Side-chain substitutions in a minibinder against a bacterial cytoskeletal protein

The target is the polymer-forming cytoskeletal protein of Pseudomonas amygdali.

Target sequence: MDNAQVKGQVNFSSANLNGVDSLALSAESVICRGAFHLTDGFVAKGMVSLIGAQIEGQLNCADAMFTASENLALLADRVIVNGNVFLSDGFCASGCVRFVGARIYGELRCSGGKFEGTEDDVFRIDDAVISDSVLLDRGFSAFGRINLQNTQVGGDLLVSNAKYIGTLDADRIHIKGALRGCRQNKLNFHSLV

Starting binder sequence: QRRPRATFIIEAVSDTELEVTVRIGDRVEIVDAPIVDGVADVTIKYVYDGVTYSTRIRYVLED

Folding the sequences together gives this model.
Amino acid sequence: MDNAQVKGQVNFSSANLNGVDSLALSAESVICRGAFHLTDGFVAKGMVSLIGAQIEGQLNCADAMFTASENLALLADRVIVNGNVFLSDGFCASGCVRFVGARIYGELRCSGGKFEGTEDDVFRIDDAVISDSVLLDRGFSAFGRINLQNTQVGGDLLVSNAKYIGTLDADRIHIKGALRGCRQNKLNFHSLV
Amino acid sequence: QRRPRATFIIEAVSDTELEVTVRIGDRVEIVDAPIVDGVADVTIKYVYDGVTYSTRIRYVLED
């Protein structure tokens, strides 16, 4: 559905997509006038690509399962979302999730999300602008590196009550608010100096 | 833009103290900052190869 213009919402909730040639869904450069839903037990085996998509509502991937057949589970580079992004509440990705250069005019909510990879980045949010907070909290886990290099966060970065956070690469990050943690956090930030 | 790797380990070691450990190669520096009413506002400075680097952290301790 690349380059499609959808006047309402896009809803793949509870869908089960098996990729052909490692591609489960391609919605590149789509213009969605409403919300884009990949929720409620959505399953993709193969990459989901949203490169350059413009979503006027929210991008909701809560309770979704993304399983890469190669390296990339969810590719959302340069996506523009006028609402919140949800990678939360049962969200699970096996393979890299990418929001490189994204513009999110709301929150990036990953509370309780599970991000699994091999040895490199499992979650890339570098060169992004998030107008509100980034939530990596309340059961969040990332088994690998989270890339936040050169990213602007208009609210807070929350990591309180995360289950596990590997390393955070936050070179040149700008957080307008605060880093919010708890006594159980021992945060490991990598940067190039 | 090649720079040495530095790591920052950030931990609230008590309800009143934030500890930031900076590691660059074999060098380790520990910066302690008070947490007052749940907030620590700290500037971390470290030197590598004659250059001073500075990172500001506003940390909020939650329950």

Every structure and binding outcome here is a prediction from a modeled complex, not a measurement.

Step 1 introduces Asp15→Pro and Glu62→Asn into the starting binder, and the pair is a large setback for predicted binding. The binder's Asp15 forms a salt bridge with target Arg183, while its Glu62 pairs with target Arg180 and hydrogen-bonds to Ser160. Proline merely rests against Arg183, and asparagine keeps only a backbone hydrogen bond to target Gly181. Leaving two arginines without their acidic partners probably explains the loss. The starting design remains the running best.

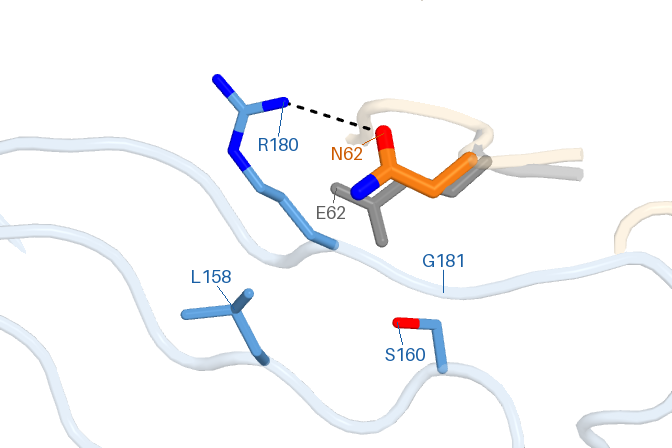
Glu62→Asn beside target Ser160, Arg180 and Gly181, with the old side chain gray, the new one orange and target residues blue. Throughout, dashed lines are the polar contacts of just the one model drawn; a bond that most other predictions lack is treated as absent in the text.

Step 2 makes Arg5→Tyr, Val60→Leu and Leu61→Asp. Owing to these substitutions, the modeled complex weakens sharply. Beforehand, Arg5 touches target Leu192, Val60 pairs its backbone with target Leu179 and Gly181, and Leu61 lies against target Cys182 and Arg183. The variant cannot be placed reliably, so its contacts are unknown. Leucine and aspartate favor strands less than the residues they replace, which may undermine the pairing.

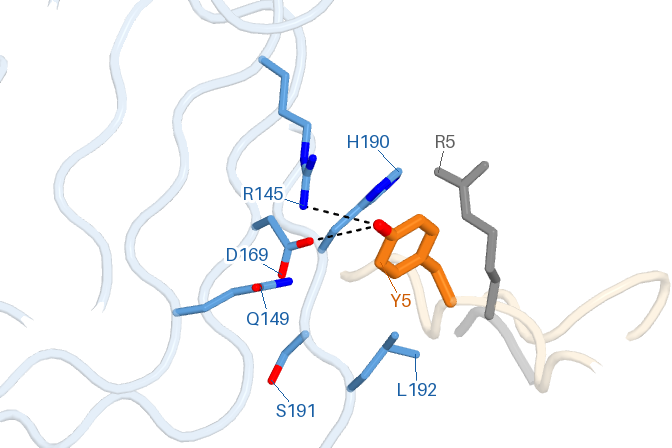
Arg5→Tyr near target His190, Ser191 and Leu192.

Once Pro4→Val and Val13→Trp are introduced in step 3, the predicted interaction persists at about the same strength. Binder position 4 trades contact with target Val193 for His190. Tryptophan keeps valine's hydrogen bond to target Arg183, which uses the binder's backbone and so may tolerate different side chains. Elsewhere, binder Arg2 gains a salt bridge to target Asp169 but approaches the target's like-charged Arg145, and binder Ala12 loses its bond to Arg183. These effects may cancel, and neither substitution is kept.

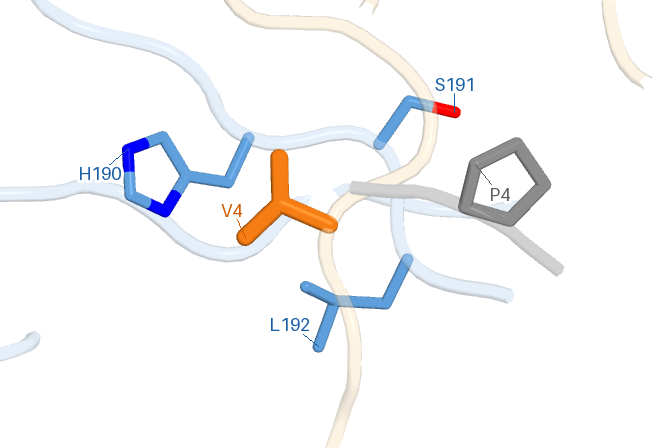
Pro4→Val near target His190, Ser191 and Leu192, with the old binder laid onto the new pose.

Introduced in step 4, Pro4→Ile, Ala6→Leu and Phe8→Lys are an improvement for predicted binding. Ile4 makes a backbone hydrogen bond with target Val193, which proline only touched. Leu6 retains the backbone bond to target Ser191 and also reaches Val193, a suitable nonpolar partner for its longer side chain. Lys8 pairs with the backbone of target Phe189 just as phenylalanine did. A firmer hold on Val193 plausibly accounts for the gain, though no substitution is tested alone. All three enter the running best.

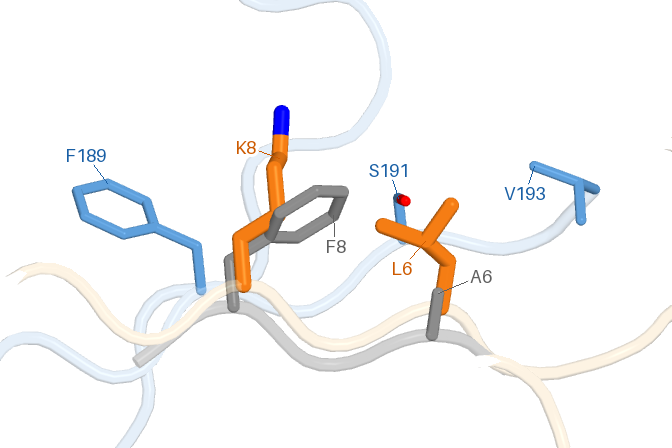
Ala6→Leu and Phe8→Lys with target Phe189, Ser191 and Val193.

Owing to Tyr46→Phe and Glu62→Tyr in step 5, the complex is expected to weaken greatly, and no dependable pose emerges. Tyr46, which contacts target Val193, loses only a hydroxyl group. Replacing Glu62 again removes the charge that pairs with target Arg180, and this seems the likelier cause.

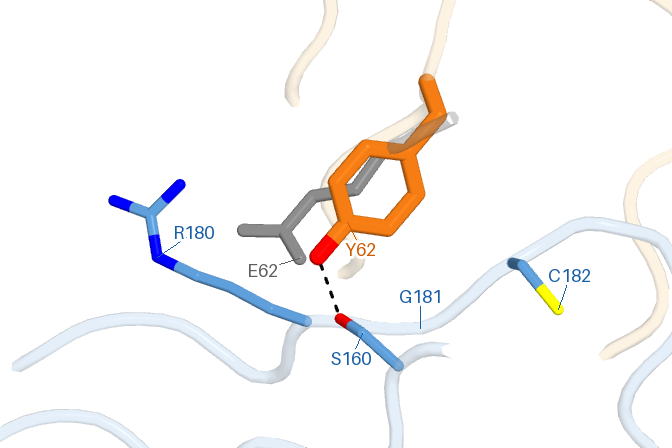
Glu62→Tyr among target Ser160, Arg180, Gly181 and Cys182.

Once step 6 introduces Asp15→Glu, Tyr48→Val and Tyr59→Leu, the computed interaction weakens severely. In the running best, Asp15 pairs with target Arg183, Tyr48 meets target Val193, and Tyr59 covers target Leu179 and Gly181. The new arrangement is uncertain. Since glutamate preserves the charge, suspicion falls on the loss of two broad aromatic rings, although the longer acid may also fit poorly.

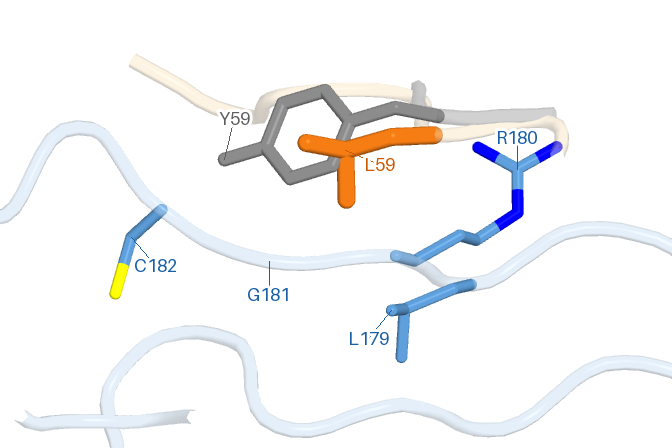
Tyr59→Leu beside target Leu179, Arg180, Gly181 and Cys182.

Made together in step 7, Arg5→Met, Ile9→Met and Glu11→Pro are a major setback for modeled binding. Before the change, Arg5 hydrogen-bonds to target His190, and Ile9 and Glu11 both contact target Lys186. Afterward the binder has no trustworthy placement. Proline lacks an amide hydrogen and restricts the backbone, so it may distort the binder's first strand, which pairs with the target.

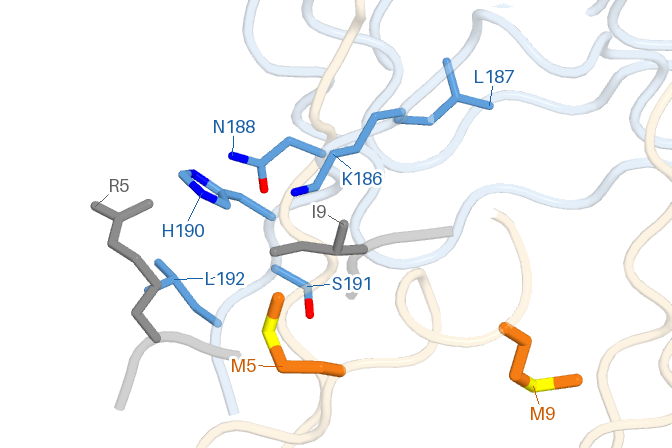
Arg5→Met and Ile9→Met near target Lys186 and His190, with the variant laid onto the earlier pose.

Step 8 makes Glu11→Tyr and Ala12→Glu, and as a result the predicted complex becomes much weaker. Glu11 had rested on target Lys186, and the backbone of Ala12 had bonded to target Arg183. With no reliable model of the new contacts, one can only suggest that an acid is missed beside the lysine, or that position 12 has little room.

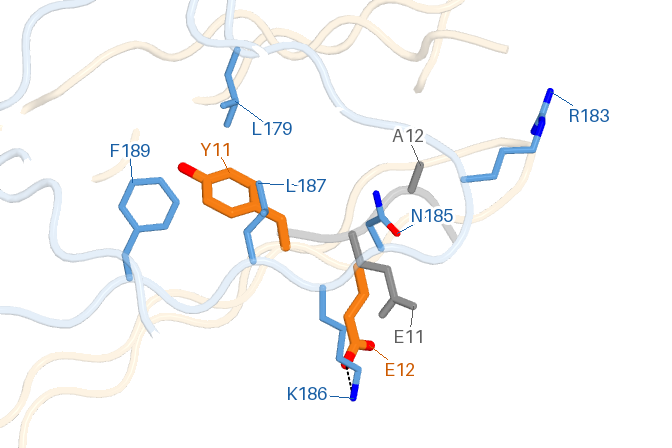
Glu11→Tyr and Ala12→Glu near target Arg183, Asn185 and Lys186.

Once Ile30→Thr and Arg58→Leu are introduced in step 9, the predicted interaction strengthens. Binder position 30 has no lasting contact with the target in either form. Leu58, like arginine, lies against target Ala178 and shares a backbone hydrogen bond with Leu179. The contacts therefore do not explain the gain, although a nonpolar side chain is a reasonable neighbor for alanine. Both substitutions are carried forward.

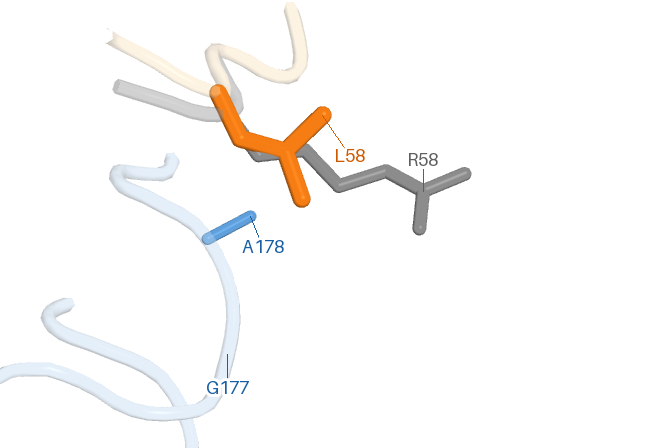
Arg58→Leu beside target Gly177 and Ala178.

Introduced in step 10, Leu6→Ile, Ser14→Tyr and Tyr59→Phe are a large setback for computed binding, leaving the pose unresolved. Isoleucine branches closer to the backbone than Leu6 and may meet target Val193 less well. Tyrosine adds bulk where Ser14 only grazes target Arg183, and phenylalanine removes the hydroxyl from the ring over target Leu179 and Gly181. Any of these could be responsible.

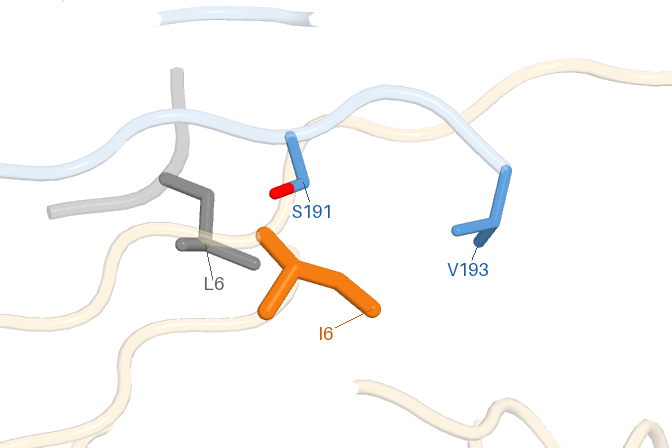
Leu6→Ile with target Ser191 and Val193.

Owing to Arg5→Ile and Tyr59→Trp in step 11, the modeled complex weakens markedly. Position 5 still touches target His190, and tryptophan keeps target Leu179 and Gly181 while adding Leu187. Binder Lys8 gains contact with target Phe189, and binder Glu11 a salt bridge to target Lys186. However, the binder's Ala12 loses its bond to target Arg183, and its Glu62 no longer packs against target Ser160. The larger ring may displace its neighbors; added contacts alone do not ensure a better prediction.

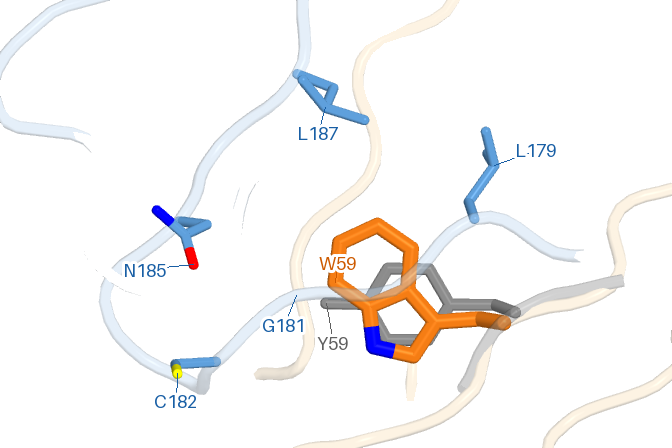
Tyr59→Trp among target Leu179, Gly181 and Leu187.

Once step 12 introduces Ile9→Gln and Ile10→Asn, the interaction is predicted to weaken greatly. Ile9 had contacted target Lys186, while Ile10 had packed against target Leu179 and Phe189 and paired with the backbone of Leu187. The variant finds no convincing position, perhaps because polar amides give up both this hydrophobic contact and isoleucine's preference for strands.

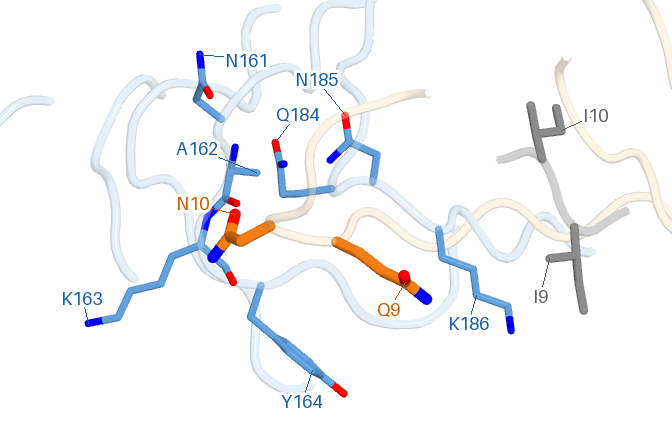
Ile9→Gln and Ile10→Asn, with the variant laid onto the earlier pose and target Asn161, Tyr164 and Lys186 among the residues drawn.

Combined in step 13, Leu58→Ile and Tyr59→Lys are a severe setback for predicted binding, and the resulting contacts are uncertain. The change beside target Ala178 is conservative. Lysine, however, puts a flexible, charged chain where a flat ring covered target Leu179 and Gly181, making it the more probable cause.

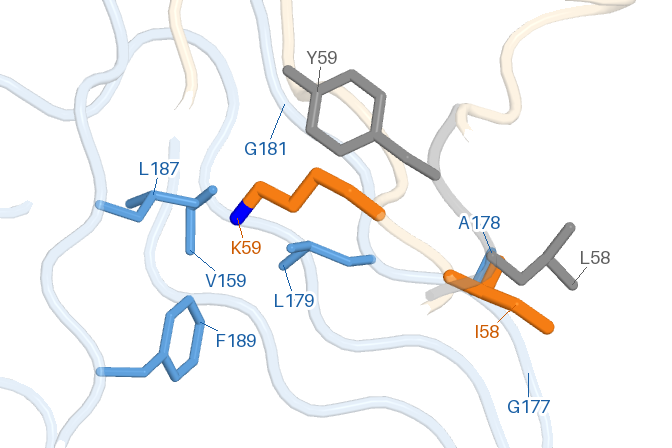
Leu58→Ile and Tyr59→Lys near target Ala178, Leu179 and Gly181, with the variant laid onto the earlier pose.

Owing to Ile10→Val and Tyr59→Phe in step 14, the computed complex weakens sharply. Valine keeps target Phe189 and the backbone bond to Leu187 but no longer reaches Leu179. Phenylalanine still covers target Leu179 and Gly181, while binder Ala12 exchanges its hydrogen bond to target Arg183 for simple contact. Only a methyl group and a hydroxyl are removed, so one or both appear to matter considerably.

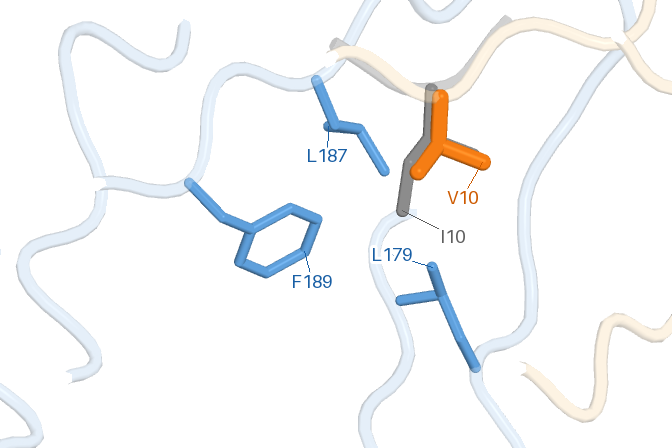
Ile10→Val with target Leu179, Leu187 and Phe189.

Once Ile4→Pro and Glu29→Lys are introduced in step 15, the modeled interaction strengthens. The restored proline keeps the backbone bond to target Val193 and also packs against it, so that bond does not require isoleucine. Binder Arg3 shifts from touching Val193 to hydrogen-bonding with its backbone. Proline may steady this loop, although position 29, with no persistent target contact before or after, could contribute indirectly. Both substitutions join the running best.

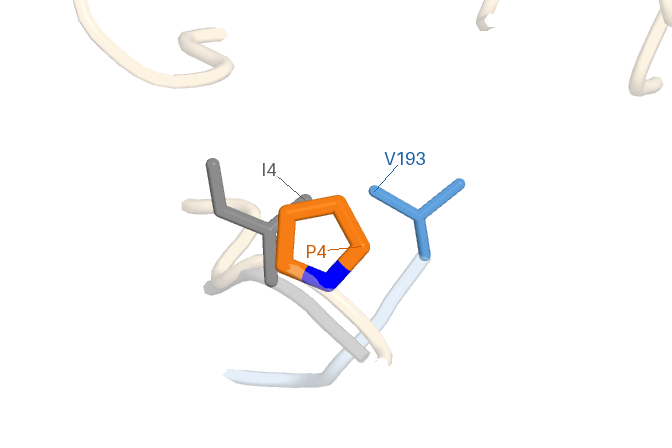
Ile4→Pro beside target Val193.

Introduced in step 16, Ile9→Val and Glu17→Val are a roughly neutral change for predicted binding. Val9 preserves isoleucine's branched shape and its contact with target Lys186, which may be all the site needs. Binder position 17 makes no steady target contact either way. Neither substitution is kept.

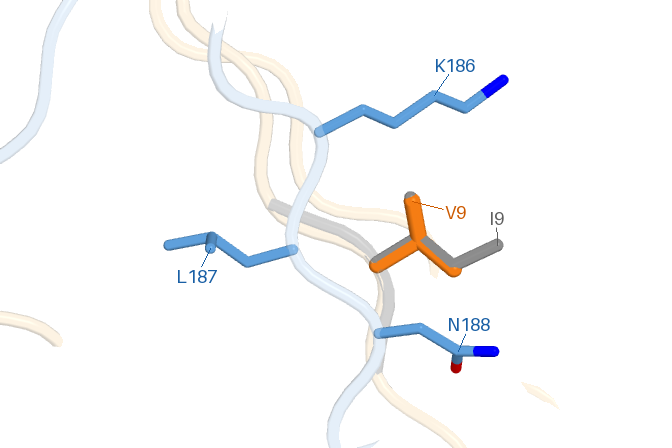
Ile9→Val beside target Lys186, Leu187 and Asn188.

The best design overall is thus the one from step 15, predicted to bind far better than the start. It carries Ala6→Leu, Phe8→Lys, Glu29→Lys, Ile30→Thr and Arg58→Leu.

Final binder sequence: QRRPRLTKIIEAVSDTELEVTVRIGDRVKTVDAPIVDGVADVTIKYVYDGVTYSTRILYVLED

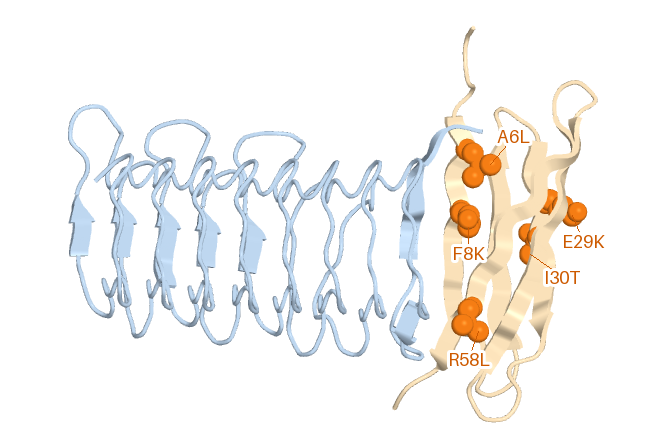
The final complex, with the target pale blue, the binder pale orange and side chains that differ from the start as orange spheres.

For this target, the predictions favor a binder that pairs two strands with the target's backbone: binder positions 6, 8 and 10 with target Ser191, Phe189 and Leu187, and binder positions 58 and 60 with target Leu179 and Gly181. Nonpolar contacts support this pairing. The binder's Pro4, Leu6, Ile24, Tyr48 and Tyr53 surround target Val193, its Ile10 reaches both target Leu179 and Phe189, and its Leu58 meets target Ala178. Acids at binder positions 15 and 62 complement target Arg183 and Arg180.

Tyrosine appears preferred at binder position 59, where in the final model it covers target Leu179 and Gly181 and hydrogen-bonds to the backbone of Cys182. Every variant replacing it fares far worse in the predictions, though each carries other substitutions too. Valine at position 9 and tryptophan at 13 appear tolerated. The predictions argue against removing the two acids, shortening Ile10 or making it polar, and placing poor strand formers such as proline or aspartate in the pairing strands.